Antibody variants against a DUF86 domain-containing protein

The target is a DUF86 domain-containing protein from Campylobacterales, with this sequence: MSNIQLHLEALIECIDKIEKYSKDFLSADEFYHDSKSFDASMMQFVVIGETISRLDDDFKNQQSQIPWQKIKDFRNIIAHDYFGIDPEEIWDIIQGKLIPLKKEILKILHVQKV

The starting antibody Fv, numbered sequentially along each chain: VH: EVQLVESGGGLVKPGGSLKLSCTASGFTFSLKNMSWVRQTPEKRLEWVAFIDPGGSKIYYPDTVKGRFTISRDNAENTLYLQMSSLKSEDTAIYYCARYKSITLAYWGLGTTLTVSS VL: DIQMTQSPSSLSASLGGRVTITCKASQDIENFLAWYQHKPGKGPRLLIHYTSNLEPGIPSRFSGSGSGRDYSFSISNLEPEDVATYYCLQHYNGVSFGAGTKLELK

Predicted structure:
């Protein structure tokens, strides 16, 4: 099994965890004030960024449909100023960005297997 | 649409006091970090005050510490800056600004304070 | 306090041209640098956050780069609407601005 496949599967797992931790809330405010769910989700964003840094640059350059640098930058912002994080921005990313990202990763995994 | 509308600027003598207000709309004000930033007549931008959503974390630069007080009323979506012991170097356009994560993403049009005898 | 040294203080360029503005920090700011456009009678407009991330709606002719203490901002294909003053801001520890760069068209 390639290092790339293992890392991509780890990204999927992180996304699935964030979706699981956030699914029972109706708003950013509710999610943010459940500190267990919020903090667990933020940790998964940090793990996503670390996992992306372990993918080689040639692979990432071939997959330009994924905004690798923006994802890593977002993780660095979270790690630097956790208490200054905008919970509505986090919520918007969870609601609008994670499913499209997961779909792109799944497409790559399907090609890798065939 | 995010809107920030500052008011309360004017002409004040040295040593005087003035309170600025900023009315927010188009976002959940009670969840956002906020700041006041001023532009001097020399066109320099200077951060003036910071307040977190709950009002428990408040910061000032040394230049205004002890003279300026930032506060907020989350029920009225309003940010305040109480200024006292005003000096001529406090003359500036004062902007209300909202954070997006750790940087100031949305700014009002500003309100002008002139401190002059 | 982190000091930001912005250069040049003013510059003039032709329509369709390219300009570059620099900011140097007094210490490593780990890419926590933003760029703002400011026009008279308006509030500053965030163009770029975290060195190189364009804000939504900002044209791709604006770009940012840098690391450590040294950061650059460029506008290509200059248009009349780009006449403004531009500021860098560090948000690594506290907030501090560069002195600004006034851009004029020839």
């Amino acid at each position: 099994m390639s290092n790339i496949q293992l890392h991509l599967e780890a990204l999927i797992e992180c996304i699935d965890k964030i979706e699981k931790y956030s699914k029972d809330f109706l708003s950013a405010d509710e999610f943010y004030h459940d500190s267990k769910s919020f903090d667990a989700s933020m940790m998964q964003f940090v793990v996503i960024g670390e996992t992306i840094s372990r993918l080689d640059d040639d692979f990432k350059n071939q997959q330009s449909q994924i905004p690798w640098q923006k994802i890593k930058d977002f993780r660095n912002i979270i790690a630097h100023d956790y208490f200054g994080i905008d919970p509505e921005e986090i919520w918007d990313i969870i609601q609008g960005k994670l499913i499209p990202l997961k779909k792109e990763i799944l497409k790559i995994l399907h090609v890798q297997k065939v | 649409e995010v809107q920030l509308v500052e008011s309360g600027g004017g002409l004040v003598k040295p040593g005087g006091s003035l309170k600025l207000s900023c009315t927010a709309s188009g976002f959940t004000f009670s969840l956002k970090n906020m700041s006041w930033v001023r532009q001097t007549p020399e066109k320099r931008l200077e951060w003036v005050a910071f307040i977190d959503p709950g009002g428990s974390k408040i910061y000032y630069p040394d230049t205004v510490k002890g003279r300026f007080t930032i506060s907020r009323d989350n029920a009225e979506n309003t940010l305040y800056l109480q200024m006292s012991s005003l000096k001529s170097e406090d003359t500036a356009i004062y902007y209300c600004a909202r954070y997006k994560s750790i940087t100031l993403a949305y700014w009002g049009l500003g309100t002008t304070l002139t401190v002059s005898s | 306090d982190i000091q930001m040294t912005q250069s040049p203080s003013s510059l003039s360029a032709s329509l369709g041209g390219r300009v570059t503005i620099t900011c140097k920090a007094s210490q490593d700011i780990e890419n926590f640098l933003a760029w703002y456009q400011h026009k008279p009678g308006k509030g500053p407009r965030l163009l770029i956050h975290y060195t190189s991330n364009l804000e939504p709606g900002i044209p791709s002719r604006f770009s940012g780069s840098g690391s450590g203490r040294d950061y650059s901002f460029s506008i290509s294909n200059l248009e009349p609407e780009d006449v403004a003053t531009y500021y860098c801001l560090q948000h690594y520890n506290g907030v501090s601005f560069g002195a600004g760069t006034k851009l004029e068209l020839k």

All structures and changes in binding here are predictions, not measurements.

The first variant changes heavy arginine 98 to tyrosine, serine 101 to glycine and isoleucine 102 to valine. In that order, these CDR-H3 residues form a salt bridge with target Asp86, hydrogen-bond to Glu89, and pack against Ile77 and Asp81. Predicted binding is sharply reduced, and no reliable complex emerges. Removing a positive charge beside an acidic patch may hurt, as may trimming its neighbours.

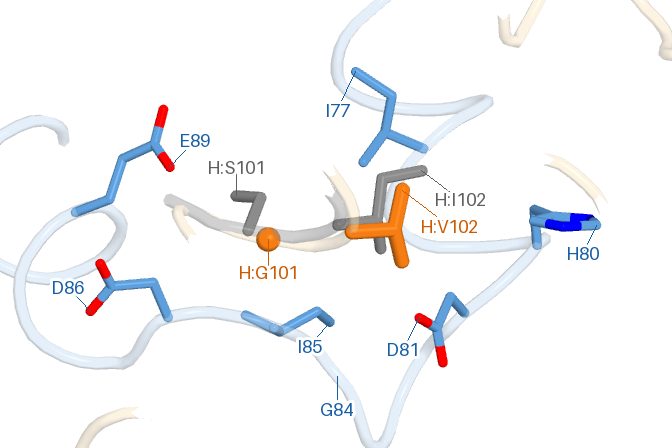
Heavy Ile102Val and Ser101Gly overlaid on the earlier pose near target Ile77, Asp81 and Glu89, with old side chains gray, new ones orange and target residues blue. Throughout, dashed lines are the polar contacts of just the one model drawn; some don't hold up in repeat predictions, and the text doesn't count them.

Next, heavy arginine 98 goes to glutamate, with light phenylalanine 32 to leucine, tyrosine 50 to aspartate and asparagine 53 to histidine. Heavy Arg98 pairs with target Asp86, while the light residues cover Asp73, Asn76, Ile77 and His80. Predicted affinity falls steeply, leaving no dependable pose. New acids where the target presents Asp86 and Asp73 probably bring repulsion.

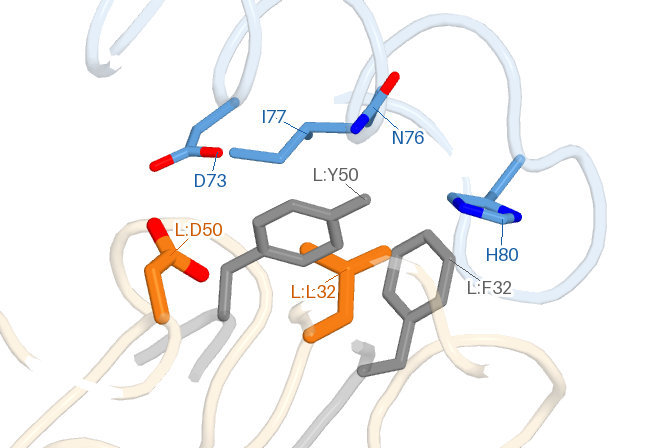
Light Phe32Leu and Tyr50Asp with target Asp73, Asn76, Ile77 and His80.

Heavy leucine 31 to tryptophan comes with light asparagine 53 to proline and tyrosine 92 to arginine. The leucine lies against target Asp29, Tyr32 and Glu88, the asparagine hydrogen-bonds to Asp73, and the tyrosine meets His80. This variant is much less likely to bind, by the model, and its placement is uncertain. Tryptophan may be too bulky, and proline cannot replace the asparagine's hydrogen bond.

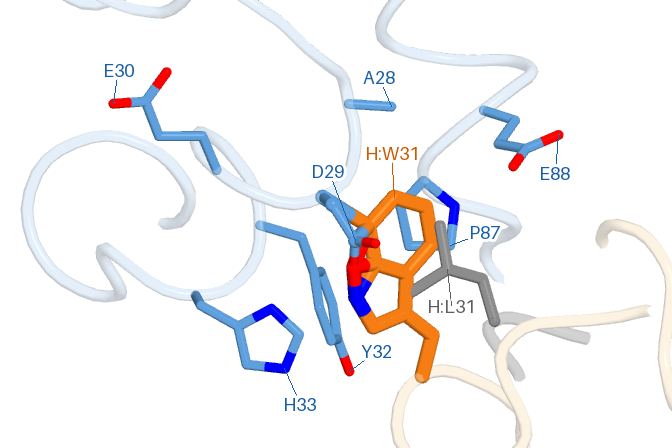
Heavy Leu31Trp with target Asp29, Tyr32 and Glu88.

Another variant takes heavy leucine 31 to glutamine, asparagine 33 to leucine, tyrosine 99 to asparagine and isoleucine 102 to tyrosine. Heavy Leu31 and Ile102 pack on the target as before, while heavy Asn33 and Tyr99 only graze target Gly84 and Asp86. It is expected to be a weaker binder. With no trustworthy pose, the cause stays open.

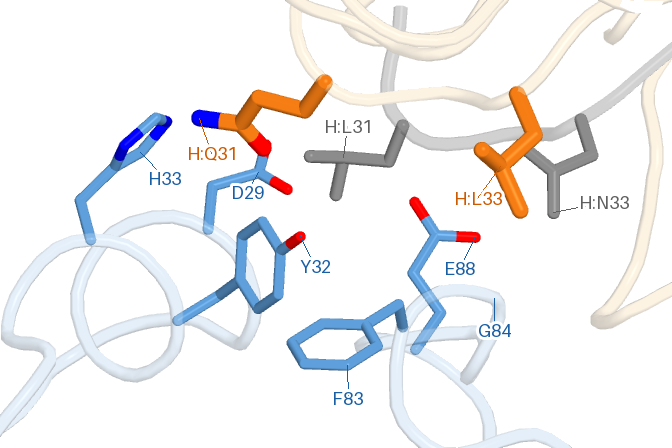
Heavy Leu31Gln and Asn33Leu with target Asp29, Tyr32, Phe83 and Gly84.

Heavy serine 30 to lysine and proline 53 to leucine join light tyrosine 92 to histidine. Neither heavy residue has a lasting target contact; light Tyr92 rests on target His80 and hydrogen-bonds to it through its backbone. Predicted binding is improved, and this becomes the running best. Heavy Lys30 forms a salt bridge with target Asp29, heavy Leu53 packs on Tyr32 and Pro87, and light His92 keeps both interactions with His80. The gain plausibly comes from extending the interface with matching charge and nonpolar surface, though no mutation is isolated.

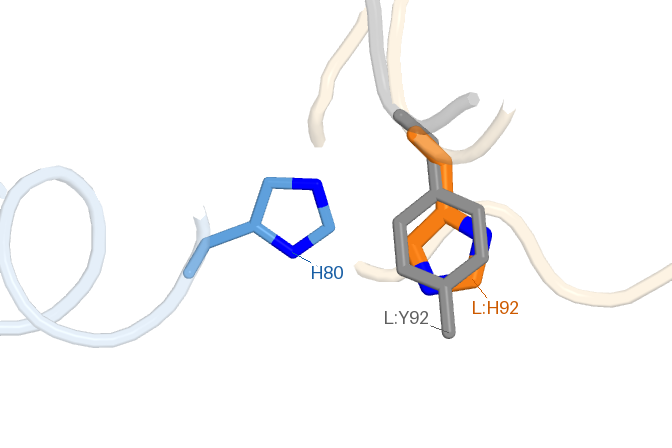
Light Tyr92His with target His80.

In CDR-H1, heavy threonine 28 goes to isoleucine, leucine 31 to proline and lysine 32 to glycine. The threonine hydrogen-bonds to target Glu88, the leucine contacts Ala28, Asp29 and Glu88, and the lysine forms salt bridges with Asp86 and Glu88. Predicted affinity drops far below the running best, and the model cannot settle on a complex. The acids lose their polar partners, and proline and glycine may also distort the loop.

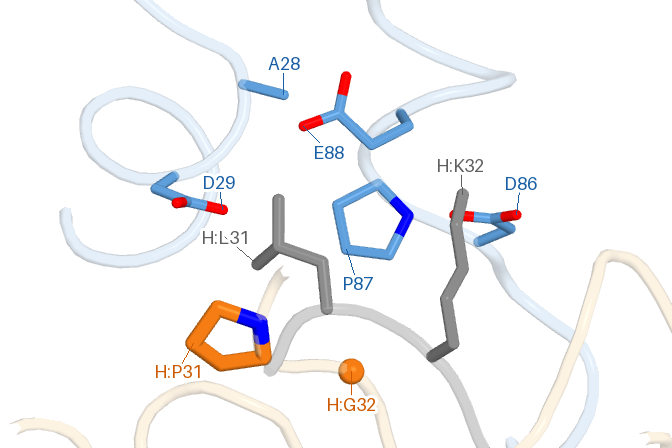
Heavy Leu31Pro and Lys32Gly with target Asp29, Asp86 and Glu88.

Heavy glycine 54 to glutamate alters a CDR-H2 position with no consistent target contact. Predicted affinity rises, and the mutation is carried forward. Heavy Glu54 only brushes target Tyr32 and His33, which hardly explains the gain. Its carboxylate could accept a hydrogen bond from the tyrosine's hydroxyl.

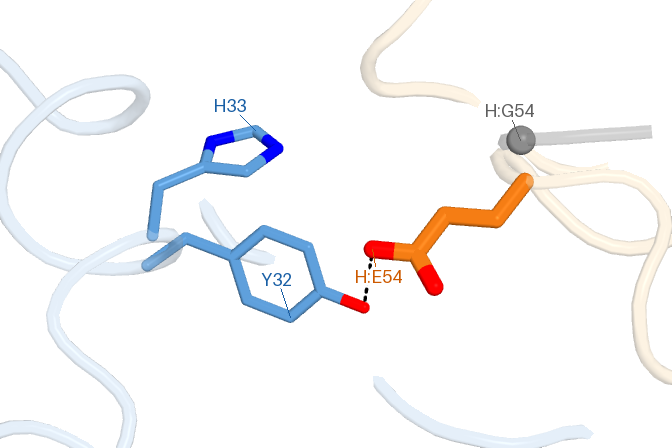
Heavy Gly54Glu with target Tyr32 and His33.

Heavy lysine 100 to leucine replaces a side chain lying against target Glu89. Predicted binding is reduced. The leucine makes only glancing contact with target Asp86 and Glu89. Heavy Tyr99 gains packing on target Phe83 and heavy Ser101 a hydrogen bond to Glu89, while light His92 stops packing on His80. Lysine's reach and charge probably suit these acids, even without a salt bridge.

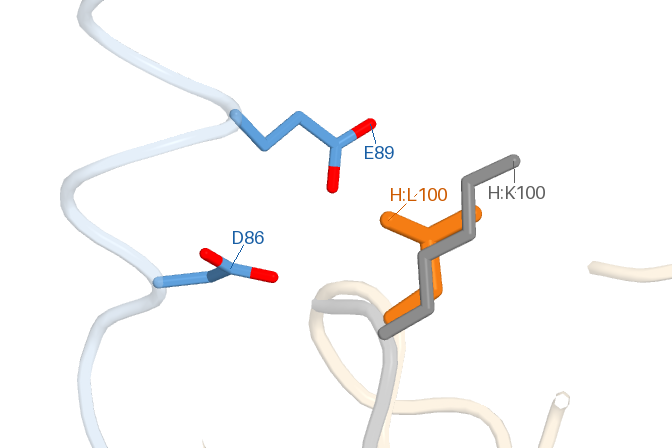
Heavy Lys100Leu with target Asp86 and Glu89.

The next variant combines heavy aspartate 52 to asparagine, lysine 57 to glutamate, serine 101 to phenylalanine and isoleucine 102 to threonine. The aspartate has no regular contact, the lysine makes a salt bridge and hydrogen bond with target Asp81, the serine's backbone bonds to Asp86, and the isoleucine packs on Ile77. The model finds it more likely to bind, making it the running best. Heavy Phe101 keeps the backbone bond and nestles among target Phe74, Ile77, Ile78, Asp86, Glu89 and Ile90. Heavy Asn52 and Glu57 have no stable contacts, and heavy Thr102 just reaches target Gly84. Filling a largely hydrophobic pocket may outweigh the lost salt bridge, although the mutations are only tested together.

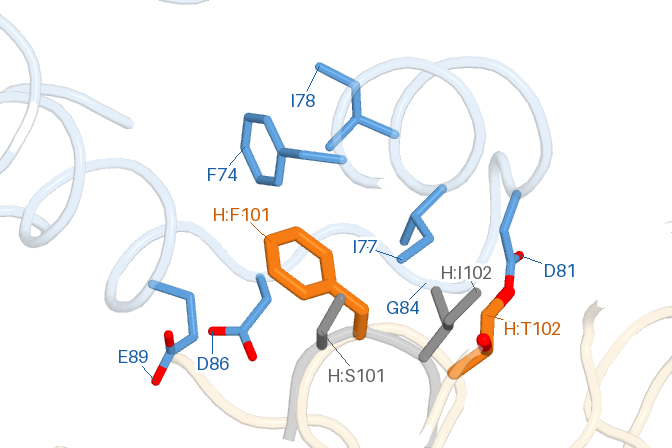
Heavy Ser101Phe and Ile102Thr with target Phe74, Ile77, Ile78 and Asp86.

Heavy leucine 31 then goes to isoleucine, lysine 32 to tyrosine, glutamate 54 to methionine and phenylalanine 101 to serine. The old residues respectively contact target Ala28 and Asp29, pair with Asp86, hydrogen-bond to Tyr32, and fill the pocket. A far weaker binder is expected, with no convincing pose. Emptying the pocket and removing the lysine's charge are both plausible causes.

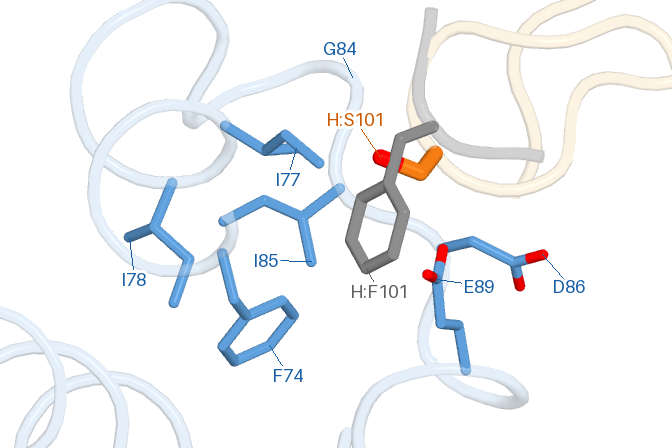
Heavy Phe101Ser with target Phe74, Ile77 and Ile78.

Heavy lysine 32 to phenylalanine is tried alone. The lysine packs on target Asp86 and Glu88 and forms a salt bridge with Asp86. Predicted affinity falls dramatically, and the complex is no longer well defined. A ring cannot balance these carboxylates, so the charge probably matters, consistent with the earlier variants carrying glycine or tyrosine here.

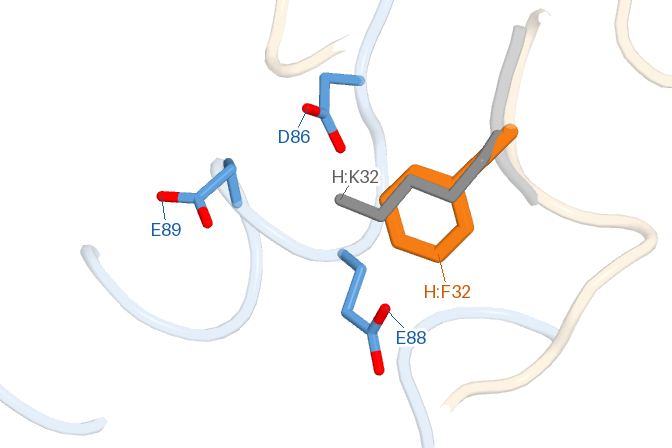
Heavy Lys32Phe overlaid on the earlier pose, with target Asp86, Glu88 and Glu89.

Heavy threonine 28 to serine accompanies tyrosine 99 to alanine and lysine 100 to histidine. The threonine hydrogen-bonds to target Glu88, the tyrosine skims Asp86, and the lysine lies on Glu89. Predicted binding is greatly reduced. The replacements keep those contacts, but heavy Phe101 loses its backbone bond to target Asp86. That explains little of so large a drop; mostly neutral histidine and a less supported CDR-H3 may contribute.

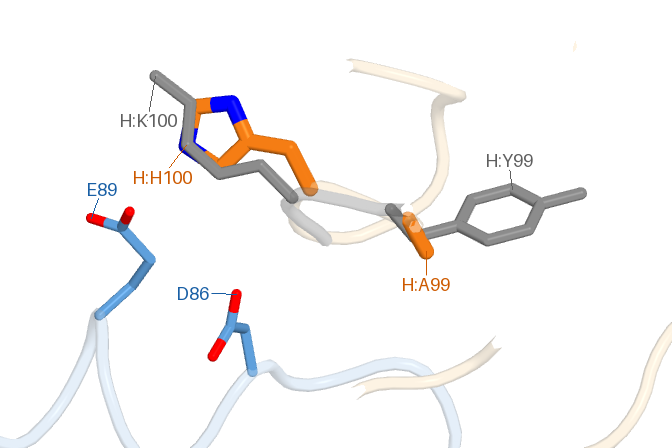
Heavy Lys100His and Tyr99Ala with target Asp86 and Glu89.

Heavy phenylalanine 27 to asparagine changes a CDR-H1 residue in marginal contact with target Glu88. By the model, binding becomes much less likely. The asparagine sits clear of the target. Heavy Thr28 loses its bond to target Glu88, heavy Leu31 leaves Ala28 and heavy Leu53 leaves Tyr32, though heavy Phe101 gains Ile85. The ring probably anchors CDR-H1 from within, positioning its neighbours.

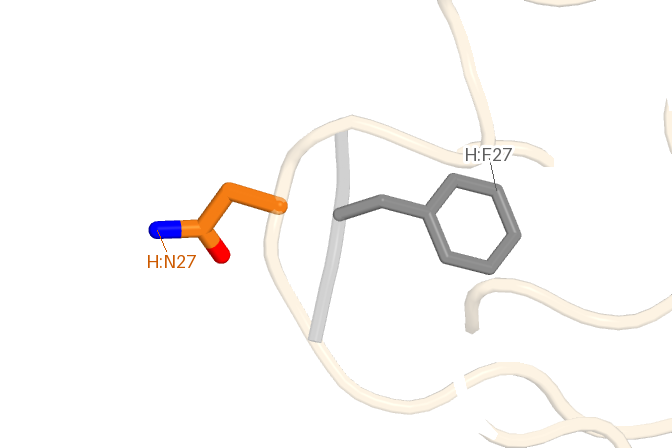
Heavy Phe27Asn, with the old binder overlaid on the new pose and no target residue near enough to draw.

Heavy leucine 31 to methionine swaps the side chain resting on target Ala28 and Asp29. Predicted binding is essentially unchanged, so leucine stays. Methionine also reaches target Tyr32, Pro87 and Glu88, and light Asn93 picks up Tyr82, while heavy Lys32 stops packing on Asp86. A flexible nonpolar side chain seems tolerated, but wider contact brings no predicted benefit.

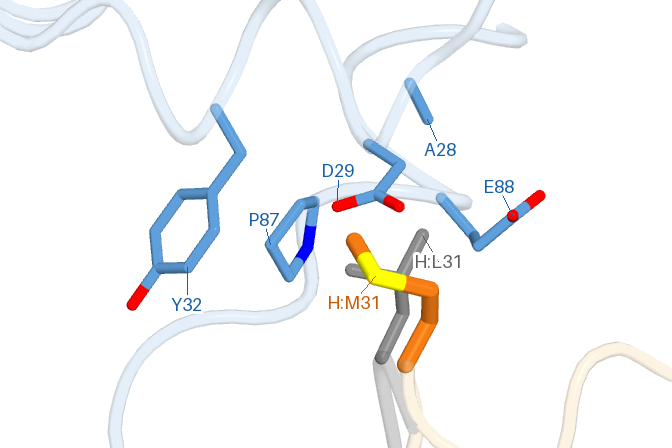
Heavy Leu31Met with target Ala28, Asp29, Tyr32, Pro87 and Glu88.

Heavy asparagine 33 to arginine comes with tyrosine 99 to leucine and phenylalanine 101 to leucine. The asparagine hydrogen-bonds to the backbone of target Phe83, the tyrosine grazes Asp86, and the phenylalanine occupies the pocket. Predicted affinity falls. Heavy Arg33 adds a backbone bond to target Ile85 and a salt bridge with Asp86, and heavy Leu99 packs on Phe83. However, heavy Leu101 misses target Ile78 and Ile90, heavy Glu54 loses Tyr32, and heavy Tyr59 loses Phe83. An underfilled pocket and shifted neighbours may cost more than the new contacts return.

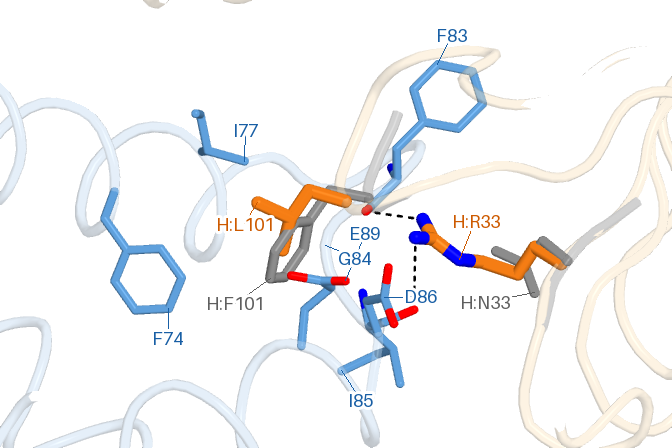
Heavy Phe101Leu and Asn33Arg with target Phe74, Ile77, Phe83 and Asp86.

Heavy tyrosine 59 to tryptophan and tyrosine 99 to arginine join light histidine 49 to tyrosine, a framework mutation. Heavy Tyr59 packs on target Phe83, while heavy Tyr99 and light His49 lightly touch Asp86 and Ile77. Predicted affinity stays about level, and the running best stands. Heavy Trp59 keeps target Phe83, heavy Arg99 forms no salt bridge, and light Tyr49 packs on Ile77. Light Tyr50 gains packing on target Asn76 as heavy Leu53 loses Pro87, so small changes may cancel.

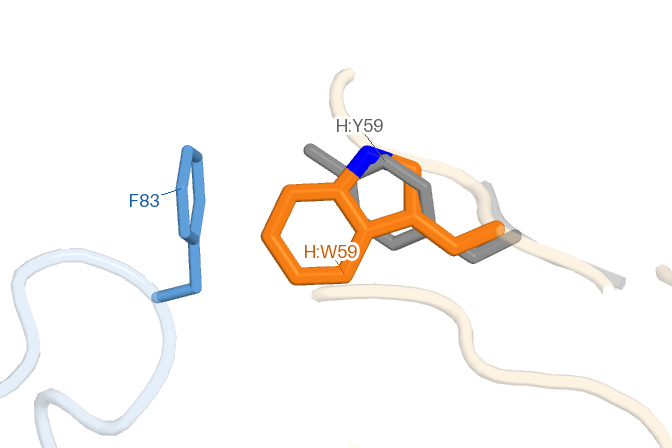
Heavy Tyr59Trp with target Phe83.

The best design overall is the variant that introduces heavy Phe101, and it is expected to be a much stronger binder than the start, with a confidently modelled interface. It carries heavy Lys30, Asn52, Leu53, Glu54, Glu57, Phe101 and Thr102, plus light His92.

Its sequence: VH: EVQLVESGGGLVKPGGSLKLSCTASGFTFKLKNMSWVRQTPEKRLEWVAFINLEGSEIYYPDTVKGRFTISRDNAENTLYLQMSSLKSEDTAIYYCARYKFTTLAYWGLGTTLTVSS VL: DIQMTQSPSSLSASLGGRVTITCKASQDIENFLAWYQHKPGKGPRLLIHYTSNLEPGIPSRFSGSGSGRDYSFSISNLEPEDVATYYCLQHHNGVSFGAGTKLELK

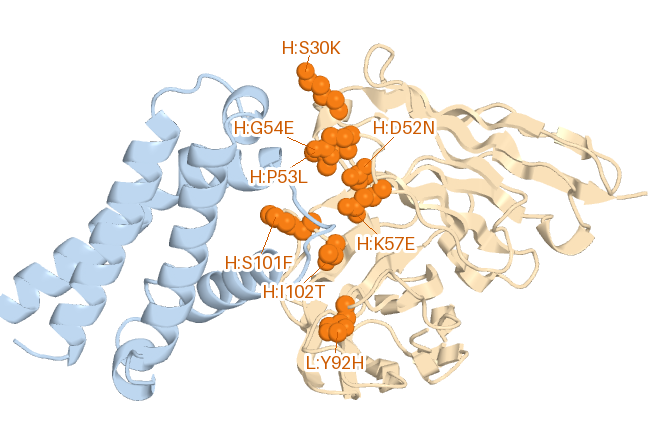
The final complex, with the target pale blue, the binder pale orange and side chains that differ from the start as orange spheres.

The predictions favor positive and hydrogen-bonding side chains facing the target's acids: heavy Lys32 at Asp86, Lys100 at Glu89, Lys30 at Asp29 and Thr28 at Glu88. They also favor a large aromatic at heavy 101, between the helices bearing target Phe74, Ile77, Ile78 and Ile90, although that evidence comes from combined mutations.

Around this core, they favor leucine or methionine at heavy 31, leucine at heavy 53 and glutamate at heavy 54 near target Tyr32, and an aromatic at heavy 59 against Phe83. Light Phe32, Tyr50, Asn53 and His92 supply rings and hydrogen bonds along the helix from target Asp73 to His80.

They disfavor nonpolar replacements for heavy Lys32 or Lys100 and the loss of heavy Phe27, which appears to support its loop. Less certainly, they argue against replacing heavy Arg98, shrinking heavy Phe101 or placing acids opposite target Asp73 and Asp86.